# Side-chain requirements of a nanobody directed at a cyanovirin-N domain-containing protein

The starting design was a 112-residue nanobody (VHH), modelled against the strands, a helix and the adjoining loops of a cyanovirin-N domain-containing protein from Erythrobacteraceae. All structures and binding outcomes described here were computed, and none was measured experimentally.

Target sequence: MLFLSVLLAAPLANQAVDSQRYSGDCIYPPELAKRAPETLLLTCQRAEITATSIAFGLAGWDVETRFHGRFDGNRLDLDSVTLTNGRTVAVRGLCQVSYANSRVSTIACTAVSDAEGSLAVNFVRLG

Starting nanobody: EVQLVESGGGLVQAGGSLRLSCVASGIDDFYVYNAWYRQPPGNERDWVATIIIDELFYADSVKGRFTVSRDNAKNTLYLQMNSLEPEDTATYYCWDFFSQIWGQGTLVTVSS

Here is the predicted structure of the unmutated complex.
């Protein structure tokens, strides 16, 4: 019987590989998408988890938004976000990695910055 | 069990006040990104107010009359509603972004 502590940690520190990439969609209820003008809701089709970051991109991964911080279990406590234009801004917030059947199921992030307003992501894994 | 439960709704005359509560259970990061929405009878669910970390946002129709607040020790989100108008009549719903969960709603009826 294989006992993996997948439920306790999202970072790839328990693996030989620095990162793991997932396919899915960034999904929001219509009410939120229509009525959140002060919060940027990311569009995405890919997500990546590293030891110190979570990133989101489109299918081609031509550009990305990367949330940087420190993991505490399944929670990434955020310090900064690197935006699609390459600029990094300091933020407060967190990402939460959720698991179903010991597999990553969703990744949600919320970040606020004095300069850039608020960002939110709700990534739902497909397949 | 992950759950949001709204309370505090009722019948109130125009100009009156109500305070709604939303108690969360089984939600670890309830204090991060939460919102109030409302659904007037026969209409779509409309956004009312949002609290993200320490930032507050309000729909234009409720600015100056409604205040959202949070008590993290009690896992409770509040909506203080003052100067109520008949068009505020709706079922009010609590929302948590990280769990993607809605509460069951609490009805507010404002009579003229």
């Amino acid at each position: 019987m294989l006992f993996l502590s997948v439920l306790l940690a999202a970072p790839l520190a328990n693996q030989a590989v620095d990162s793991q990439r997932y396919s899915g969609d960034c999904i929001y209820p219509p009410e939120l998408a229509k009525r959140a003008p002060e919060t940027l809701l990311l569009t995405c089709q890919r997500a990546e988890i590293t030891a110190t970051s979570i990133a989101f991109g489109l299918a081609g991964w031509d550009v990305e938004t990367r949330f940087h911080g420190r993991f505490d279990g399944n929670r990434l406590d955020l310090d900064s976000v690197t935006l699609t234009n390459g600029r990094t801004v300091a933020v407060r917030g967190l990402c939460q990695v959720s698991y179903a059947n010991s597999r990553v199921s969703t990744i949600a992030c919320t970040a606020v910055s004095d300069a850039e307003g608020s960002l939110a992501v709700n990534f739902v894994r497909l397949g | 069990e992950v759950q949001l439960v709204e309370s505090g709704g009722g019948l109130v005359q125009a100009g009156g006040s109500l305070r709604l509560s939303c108690v969360a259970s089984g939600i670890d990061d309830f204090y991060v990104y939460n919102a109030w929405y409302r659904q007037p009878p026969g209409n779509e669910r409309d956004w009312v107010a949002t609290i993200i970390i320490d930032e507050l946002f309000y729909a234009d129709s409720v600015k100056g009359r409604f205040t959202v607040s949070r008590d993290n020790a009690k896992n409770t989100l509040y909506l203080q509603m003052n100067s109520l108008e008949p068009e505020d009549t709706a079922t009010y719903y609590c929302w948590d972004f990280f769990s993607q969960i809605w509460g069951q709603g609490t009805l507010v009826t404002v009579s003229s």

Residues are numbered sequentially along each chain, without an antibody numbering scheme. The binder's three complementarity-determining regions (CDRs) met the target's strands through Val32 and Tyr33 in CDR1, Ile52 and Ile53 in CDR2, and Phe97 and Phe98 in CDR3. Binder Asp29 and Asp54 formed salt bridges with target Arg75 and Arg92, respectively, while the framework lay against target Glu31, Lys34 and Arg35. Each mutant was made from, and compared with, the best design at that point, termed the parent.

1. With p.Phe97Asp, the binder was predicted to hold the target less firmly. In the parent, this CDR3 ring lay among target Tyr28, Leu32, Ala120, Val121 and Asn122, whereas the mutant could not be placed reliably. A short, charged carboxylate was probably a poor substitute in these largely nonpolar surroundings. Phe97 was kept.

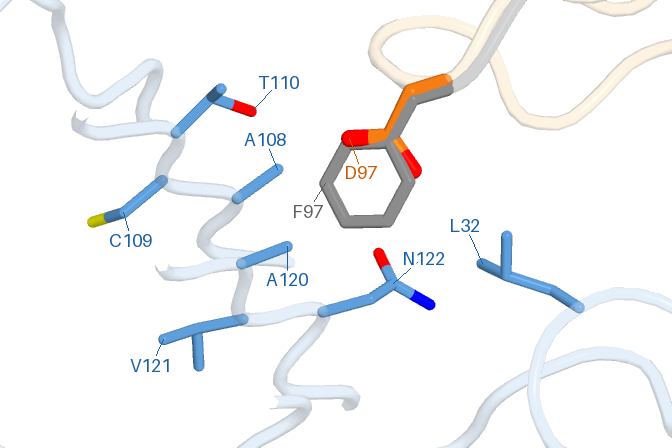
The p.Phe97Asp mutant laid onto the parent's pose, with the old side chain in gray, the new one in orange and target residues, including Leu32, Ala120 and Val121, in blue. Dashes in these pictures mark polar contacts in a single prediction; the discussion ignores those that don't recur across predictions.

2. Predicted affinity after p.Trp95Glu was greatly reduced. The CDR3 tryptophan had rested on target Pro29, and no dependable pose emerged with glutamate. Proline rings pack well against aromatic faces, an interaction that glutamate presumably could not replace. The parent was retained.

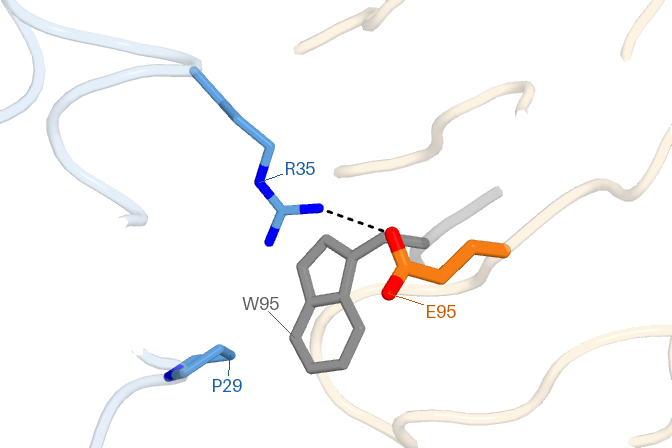
The p.Trp95Glu change beside target Pro29 and Arg35.

3. Were p.Phe97Ile adopted, the target would be expected to be held more weakly. Isoleucine preserved hydrophobicity, yet the mutant's position on the target was uncertain. Its shorter, branched side chain may have been unable to span the space between target Leu32 and the Ala120 strand as the ring had. The change was dropped.

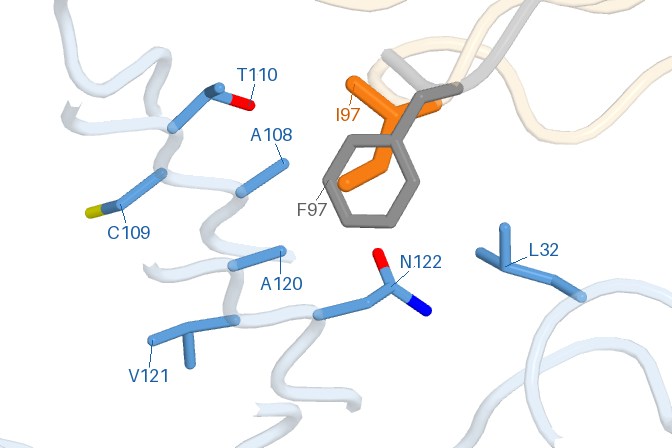
The p.Phe97Ile change with target Leu32, Thr110, Ala120 and Asn122.

4. The change p.Tyr33Gly was flagged for a possible large loss of predicted affinity. The CDR1 tyrosine had covered target Thr110 and Ala120, and the glycine mutant gave no trustworthy complex. Removing the whole side chain probably left this strand surface uncovered and may also have loosened the loop. Tyr33 stayed.

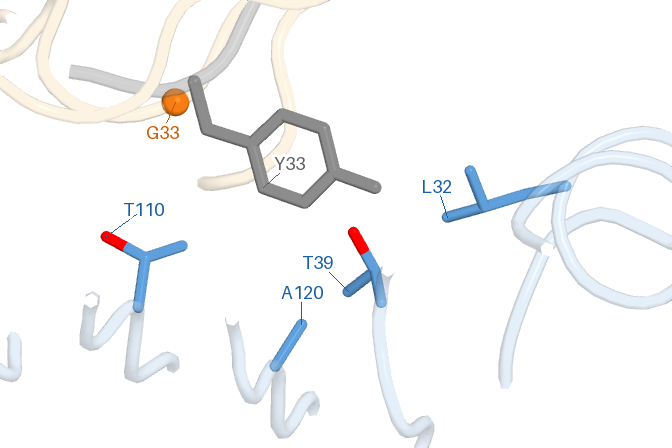
The p.Tyr33Gly change near target Leu32, Thr39, Thr110 and Ala120.

5. With p.Ile53Arg, the modelled binder held the target far less firmly. Ile53 of CDR2 had sat against target Gly93 and Val112, but the mutant had no well-defined placement. Arginine probably suited this small nonpolar patch poorly, and its charge may have been repelled by neighbouring target Arg92. The parent was unchanged.

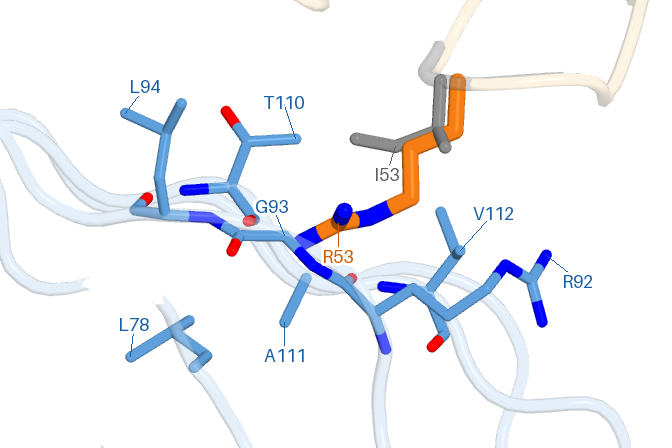
The p.Ile53Arg mutant laid onto the parent's pose, with target Arg92, Gly93 and Val112.

6. Computed affinity after p.Asp54Trp fell sharply. The parent's CDR2 aspartate had paired with target Arg92, and with tryptophan the binding arrangement became uncertain. Loss of the salt bridge was a plausible cause, although it could not be separated from the added bulk of the indole. Asp54 was retained.

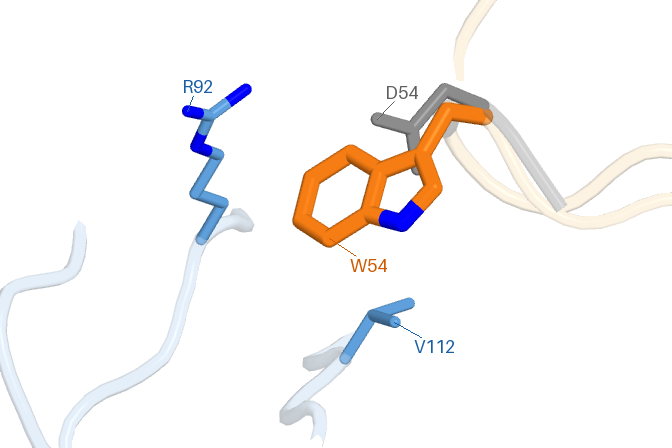
The p.Asp54Trp change beside target Arg92 and Val112.

7. Adopting p.Phe97Leu was predicted to leave the target much more weakly held. No reliable pose showed what became of the ring's contacts with target Tyr28, Leu32 and Ala120 to Asn122. Together with the isoleucine result, this suggested that the site needed the size or flatness of a ring as well as hydrophobicity. Leucine was not carried forward.

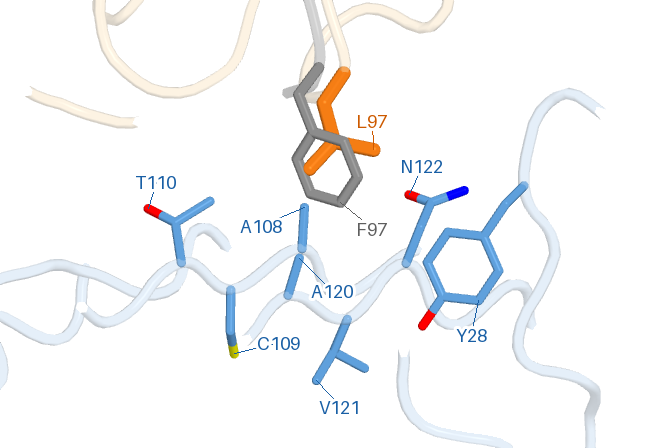
The p.Phe97Leu change with target Tyr28, Thr110, Ala120 and Val121.

8. For p.Phe97Ser, the prediction flagged a large loss of affinity. The mutant could not be positioned with confidence, and a small polar side chain would presumably have left most of the space between target Leu32 and Ala120 empty. The contacts did not explain why serine and leucine fared worse than aspartate and isoleucine. Phe97 again remained.

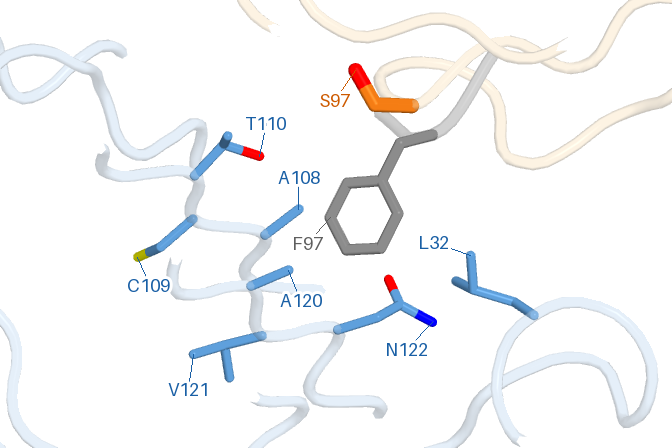
The p.Phe97Ser mutant laid onto the parent's pose, with target Leu32, Ala120, Val121 and Asn122.

9. With p.Val32Phe, the binder was expected to grip the target less firmly. Val32 of CDR1 had lain against target Leu94 and Thr110, while the mutant's pose was unresolved. Since valine already reached the strand surface, there was probably too little room for a phenyl ring. The change was discarded.

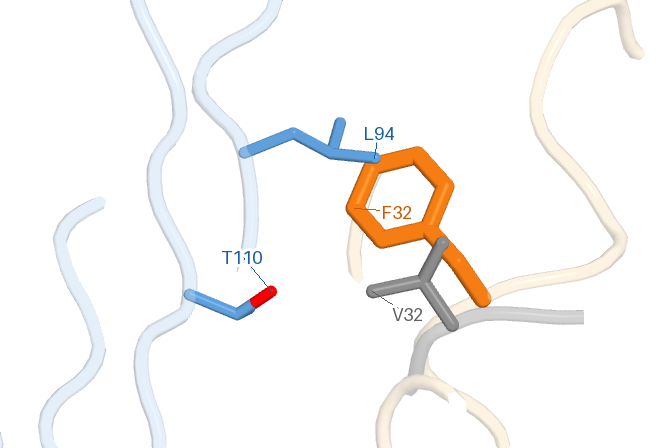
The p.Val32Phe change beside target Leu94 and Thr110.

10. Modelled affinity after p.Ile53Thr was much reduced. Threonine kept the branched shape of isoleucine but was smaller and carried a hydroxyl, and it yielded no convincing complex. Burying that polar group against target Gly93 and Val112, where isoleucine had packed, was probably costly. Ile53 was kept.

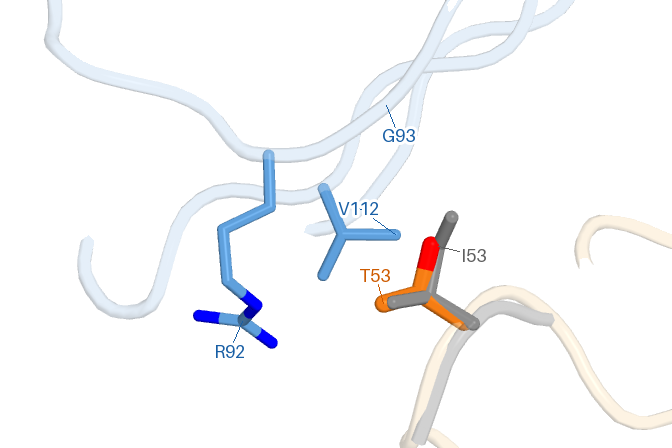
The p.Ile53Thr change with target Arg92, Gly93 and Val112.

11. Had p.Ile53Lys been adopted, the predicted hold on the target would have been far weaker. As with arginine, the packing against target Gly93 and Val112 gave way to an uncertain pose. The result strengthened the inference that this patch disfavoured polar and positively charged side chains, and the starting design remained the parent.

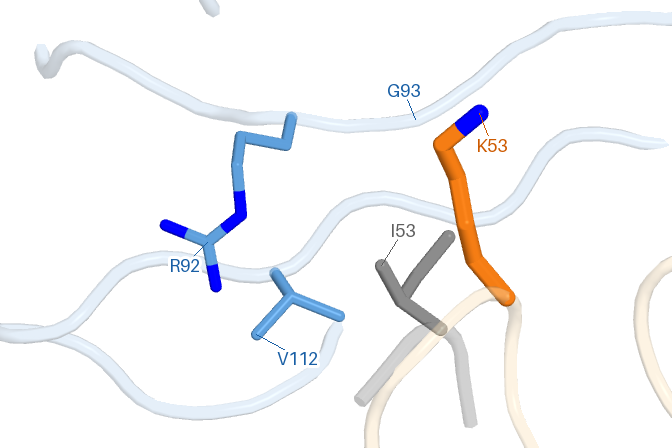
The p.Ile53Lys change with target Arg92, Gly93 and Val112.

12. The change p.Phe57Tyr was flagged for a large gain in predicted affinity. The CDR2 phenylalanine had contacted target Glu38, and tyrosine kept that contact while also reaching Ala36. Elsewhere, binder Tyr33 gained packing against target Thr39, binder Tyr37 hydrogen-bonded to the backbone of target Lys34, and binder Asp46 formed a salt bridge with that lysine. The hydroxyl may have suited this polar loop and helped the framework settle, although it was not itself seen to form a hydrogen bond. This mutant became the parent.

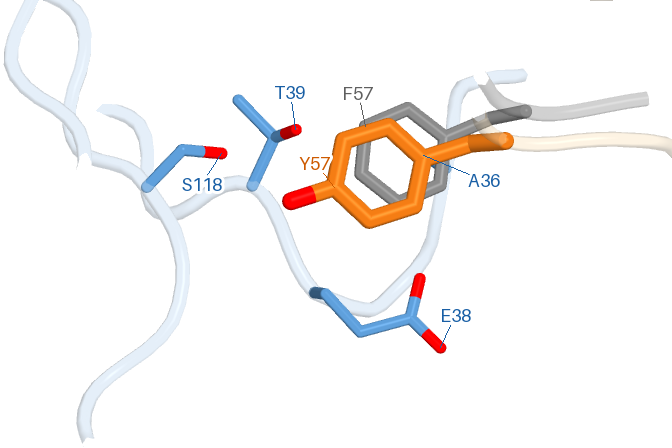
The p.Phe57Tyr change among target Ala36, Glu38, Thr39 and Ser118.

13. With p.Asp29Asn, the binder was predicted to hold the target more firmly. In the current parent, Asp29 of CDR1 no longer made its original salt bridge and only grazed target Arg75 and Gln96. Asparagine formed a hydrogen bond to Gln96. A neutral amide, able both to donate and to accept, probably served better than a charge without a close partner. Asn29 was carried forward with Tyr57.

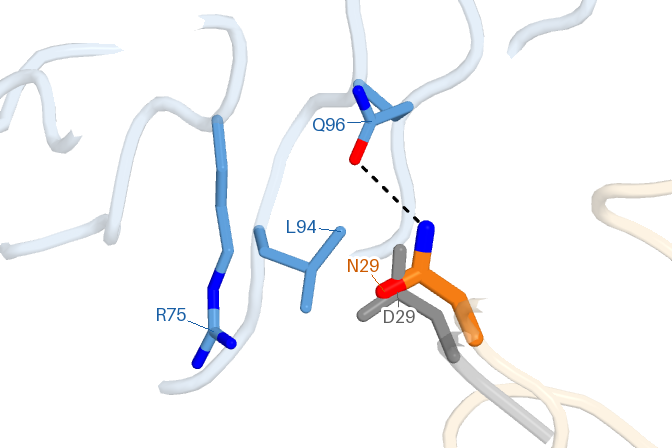
The p.Asp29Asn change near target Arg75, Leu94 and Gln96.

14. Predicted affinity after p.Ile53Val was essentially unchanged. Valine still met target Val112 and exchanged the Gly93 contact for one with Arg92, while binder Tyr33 lost its contact with target Thr39. Because valine and threonine are similar in shape, their contrasting outcomes pointed to nonpolar character as the requirement, though they were tested in different parents. Ile53 was retained.

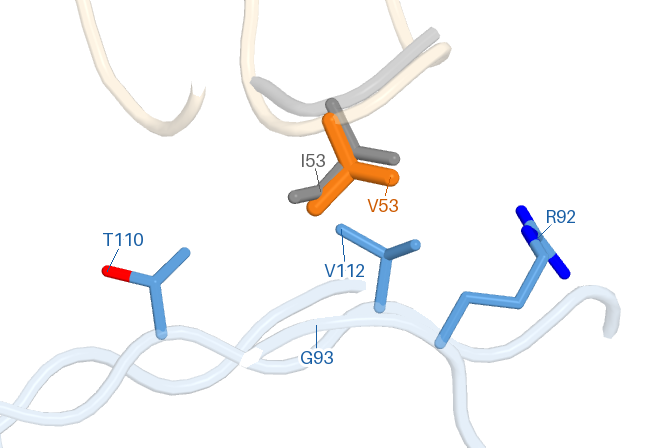
The p.Ile53Val change with target Arg92, Gly93, Thr110 and Val112.

15. Were p.Phe97Leu introduced into this later parent, the target would again be expected to be held far more weakly. This time a pose was available. Leucine no longer packed against target Tyr28 or Leu32 and merely brushed Cys109, Thr110 and Ala120 to Asn122, and binder Phe98 lost its packing on target Thr110. An underfilled site thus appeared to affect the neighbouring ring as well. The parent was kept.

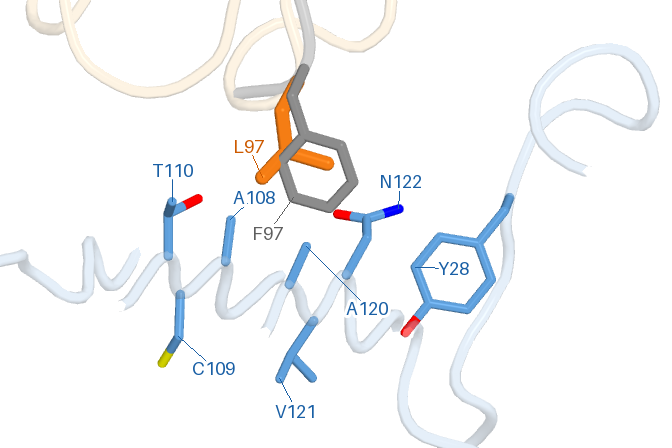
The p.Phe97Leu change with target Tyr28, Cys109, Thr110 and Ala120 to Asn122.

16. For p.Val32Gly, the computation flagged a gain in affinity. The side-chain contacts of valine with target Leu94 and Thr110 were replaced by a hydrogen bond from the glycine backbone to Thr110. Binder Ile53 and Phe97 gained contacts with target Arg92 and Thr110, respectively, although binder Tyr33 lost its packing on target Thr39. Removing the side chain may have let CDR1 lie closer to the strands, consistent with the poor result for phenylalanine. This mutant became the parent.

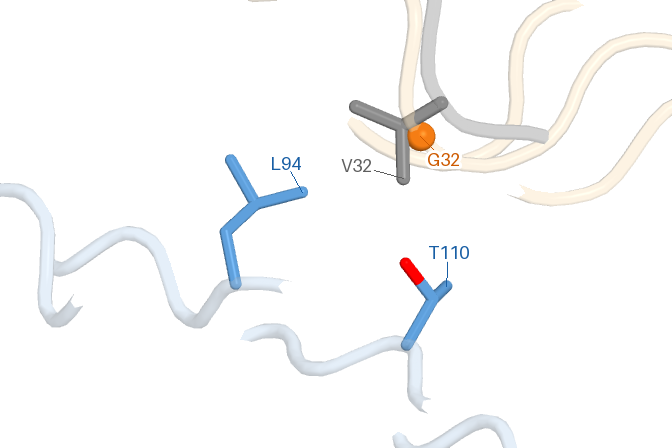
The p.Val32Gly change beside target Leu94 and Thr110.

17. With p.Gly32Ser, the modelled binder held the target about as firmly. Serine only skimmed target Leu94 and Thr110, the backbone hydrogen bond was absent, and binder Ile53 lost its contact with target Arg92. These losses had little effect, so the advantage of glycine over valine probably owed more to small size than to that bond. Gly32 stayed.

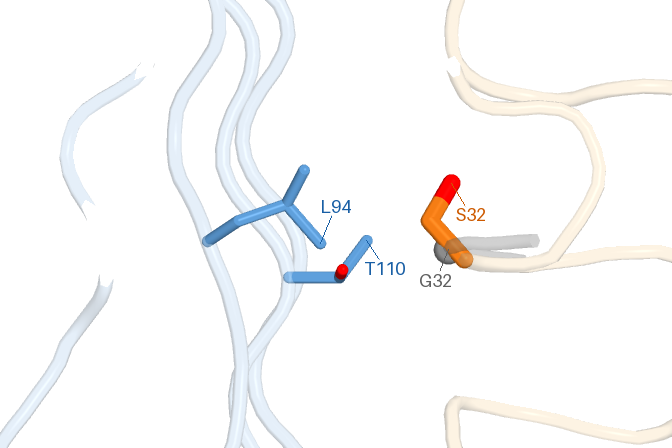
The p.Gly32Ser change beside target Leu94 and Thr110.

18. Computed affinity after p.Phe97Tyr remained about the same. The ring still packed against target Tyr28, Leu32, Thr110, Ala120 and Val121, and tyrosine added hydrogen bonds to the backbone of Val121 and Asn122. The backbone of binder Arg45 also bonded to target Lys34, while binder Gln100 moved from target Asn122 to Pro29, which binder Trp95 ceased to contact. The aromatic ring appeared to be what mattered, as the new bonds brought no net benefit. Phe97 was kept.

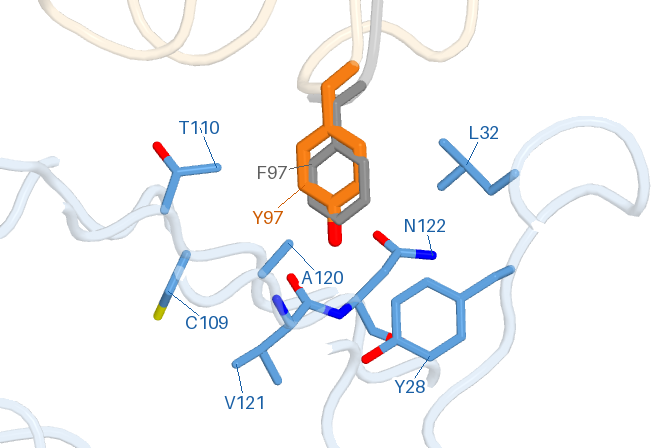
The p.Phe97Tyr change among target Tyr28, Leu32, Val121 and Asn122.

19. Adopting p.Tyr31Trp was predicted to leave the target held about equally tightly. Either ring at this CDR1 position rested on target Leu94, and the mutant lost the contact between binder Ile53 and target Arg92. The larger indole found no additional partner, which may explain why it offered no advantage. Tyr31 was retained.

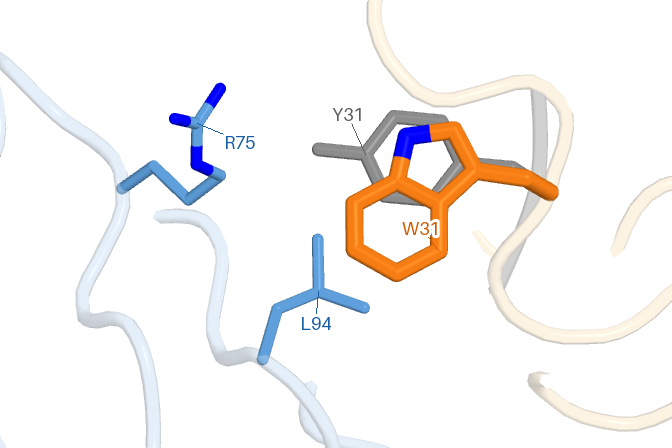
The p.Tyr31Trp change near target Arg75 and Leu94.

The best design overall was mutant 16, carrying p.Asp29Asn/p.Val32Gly/p.Phe57Tyr. It was predicted to bind far better than the starting design, and its interface was modelled with confidence.

Final nanobody: EVQLVESGGGLVQAGGSLRLSCVASGIDNFYGYNAWYRQPPGNERDWVATIIIDELYYADSVKGRFTVSRDNAKNTLYLQMNSLEPEDTATYYCWDFFSQIWGQGTLVTVSS

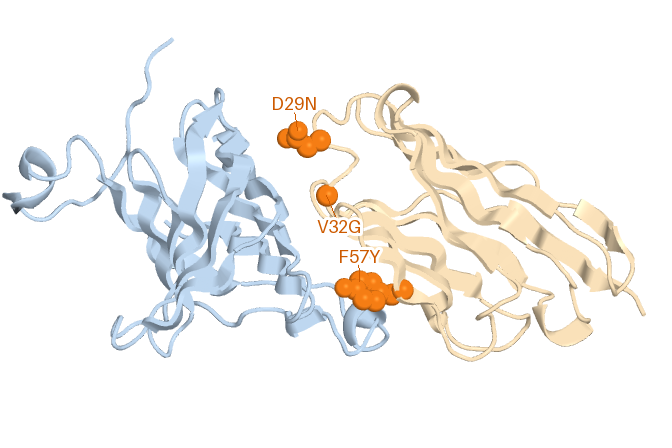
The whole final complex, with the target in pale blue, the binder in pale orange and the side chains that differ from the start as orange spheres.

Taken together, the predictions favoured a binder that covered the target's strands and adjacent helix with aromatic and nonpolar side chains. Binder position 97 needed a ring, either phenylalanine or tyrosine, and position 53 a nonpolar residue, isoleucine or valine, against target Val112. Binder Tyr33, Trp95 and Asp54, the last paired with target Arg92, also appeared important, although each was tested with only one drastic replacement. Binder Phe98 and the framework acids around target Lys34 contributed contacts but were never varied.

Around this core, the predictions preferred tyrosine at binder position 57 beside target Ala36 and Glu38, asparagine at 29 facing target Gln96, and glycine or serine at 32 over target Thr110, while position 31 accepted tyrosine or tryptophan. They argued against non-aromatic residues at 97, polar or positively charged residues at 53, bulk at 32, and giving up the rings at 33 and 95 or the acid at 54.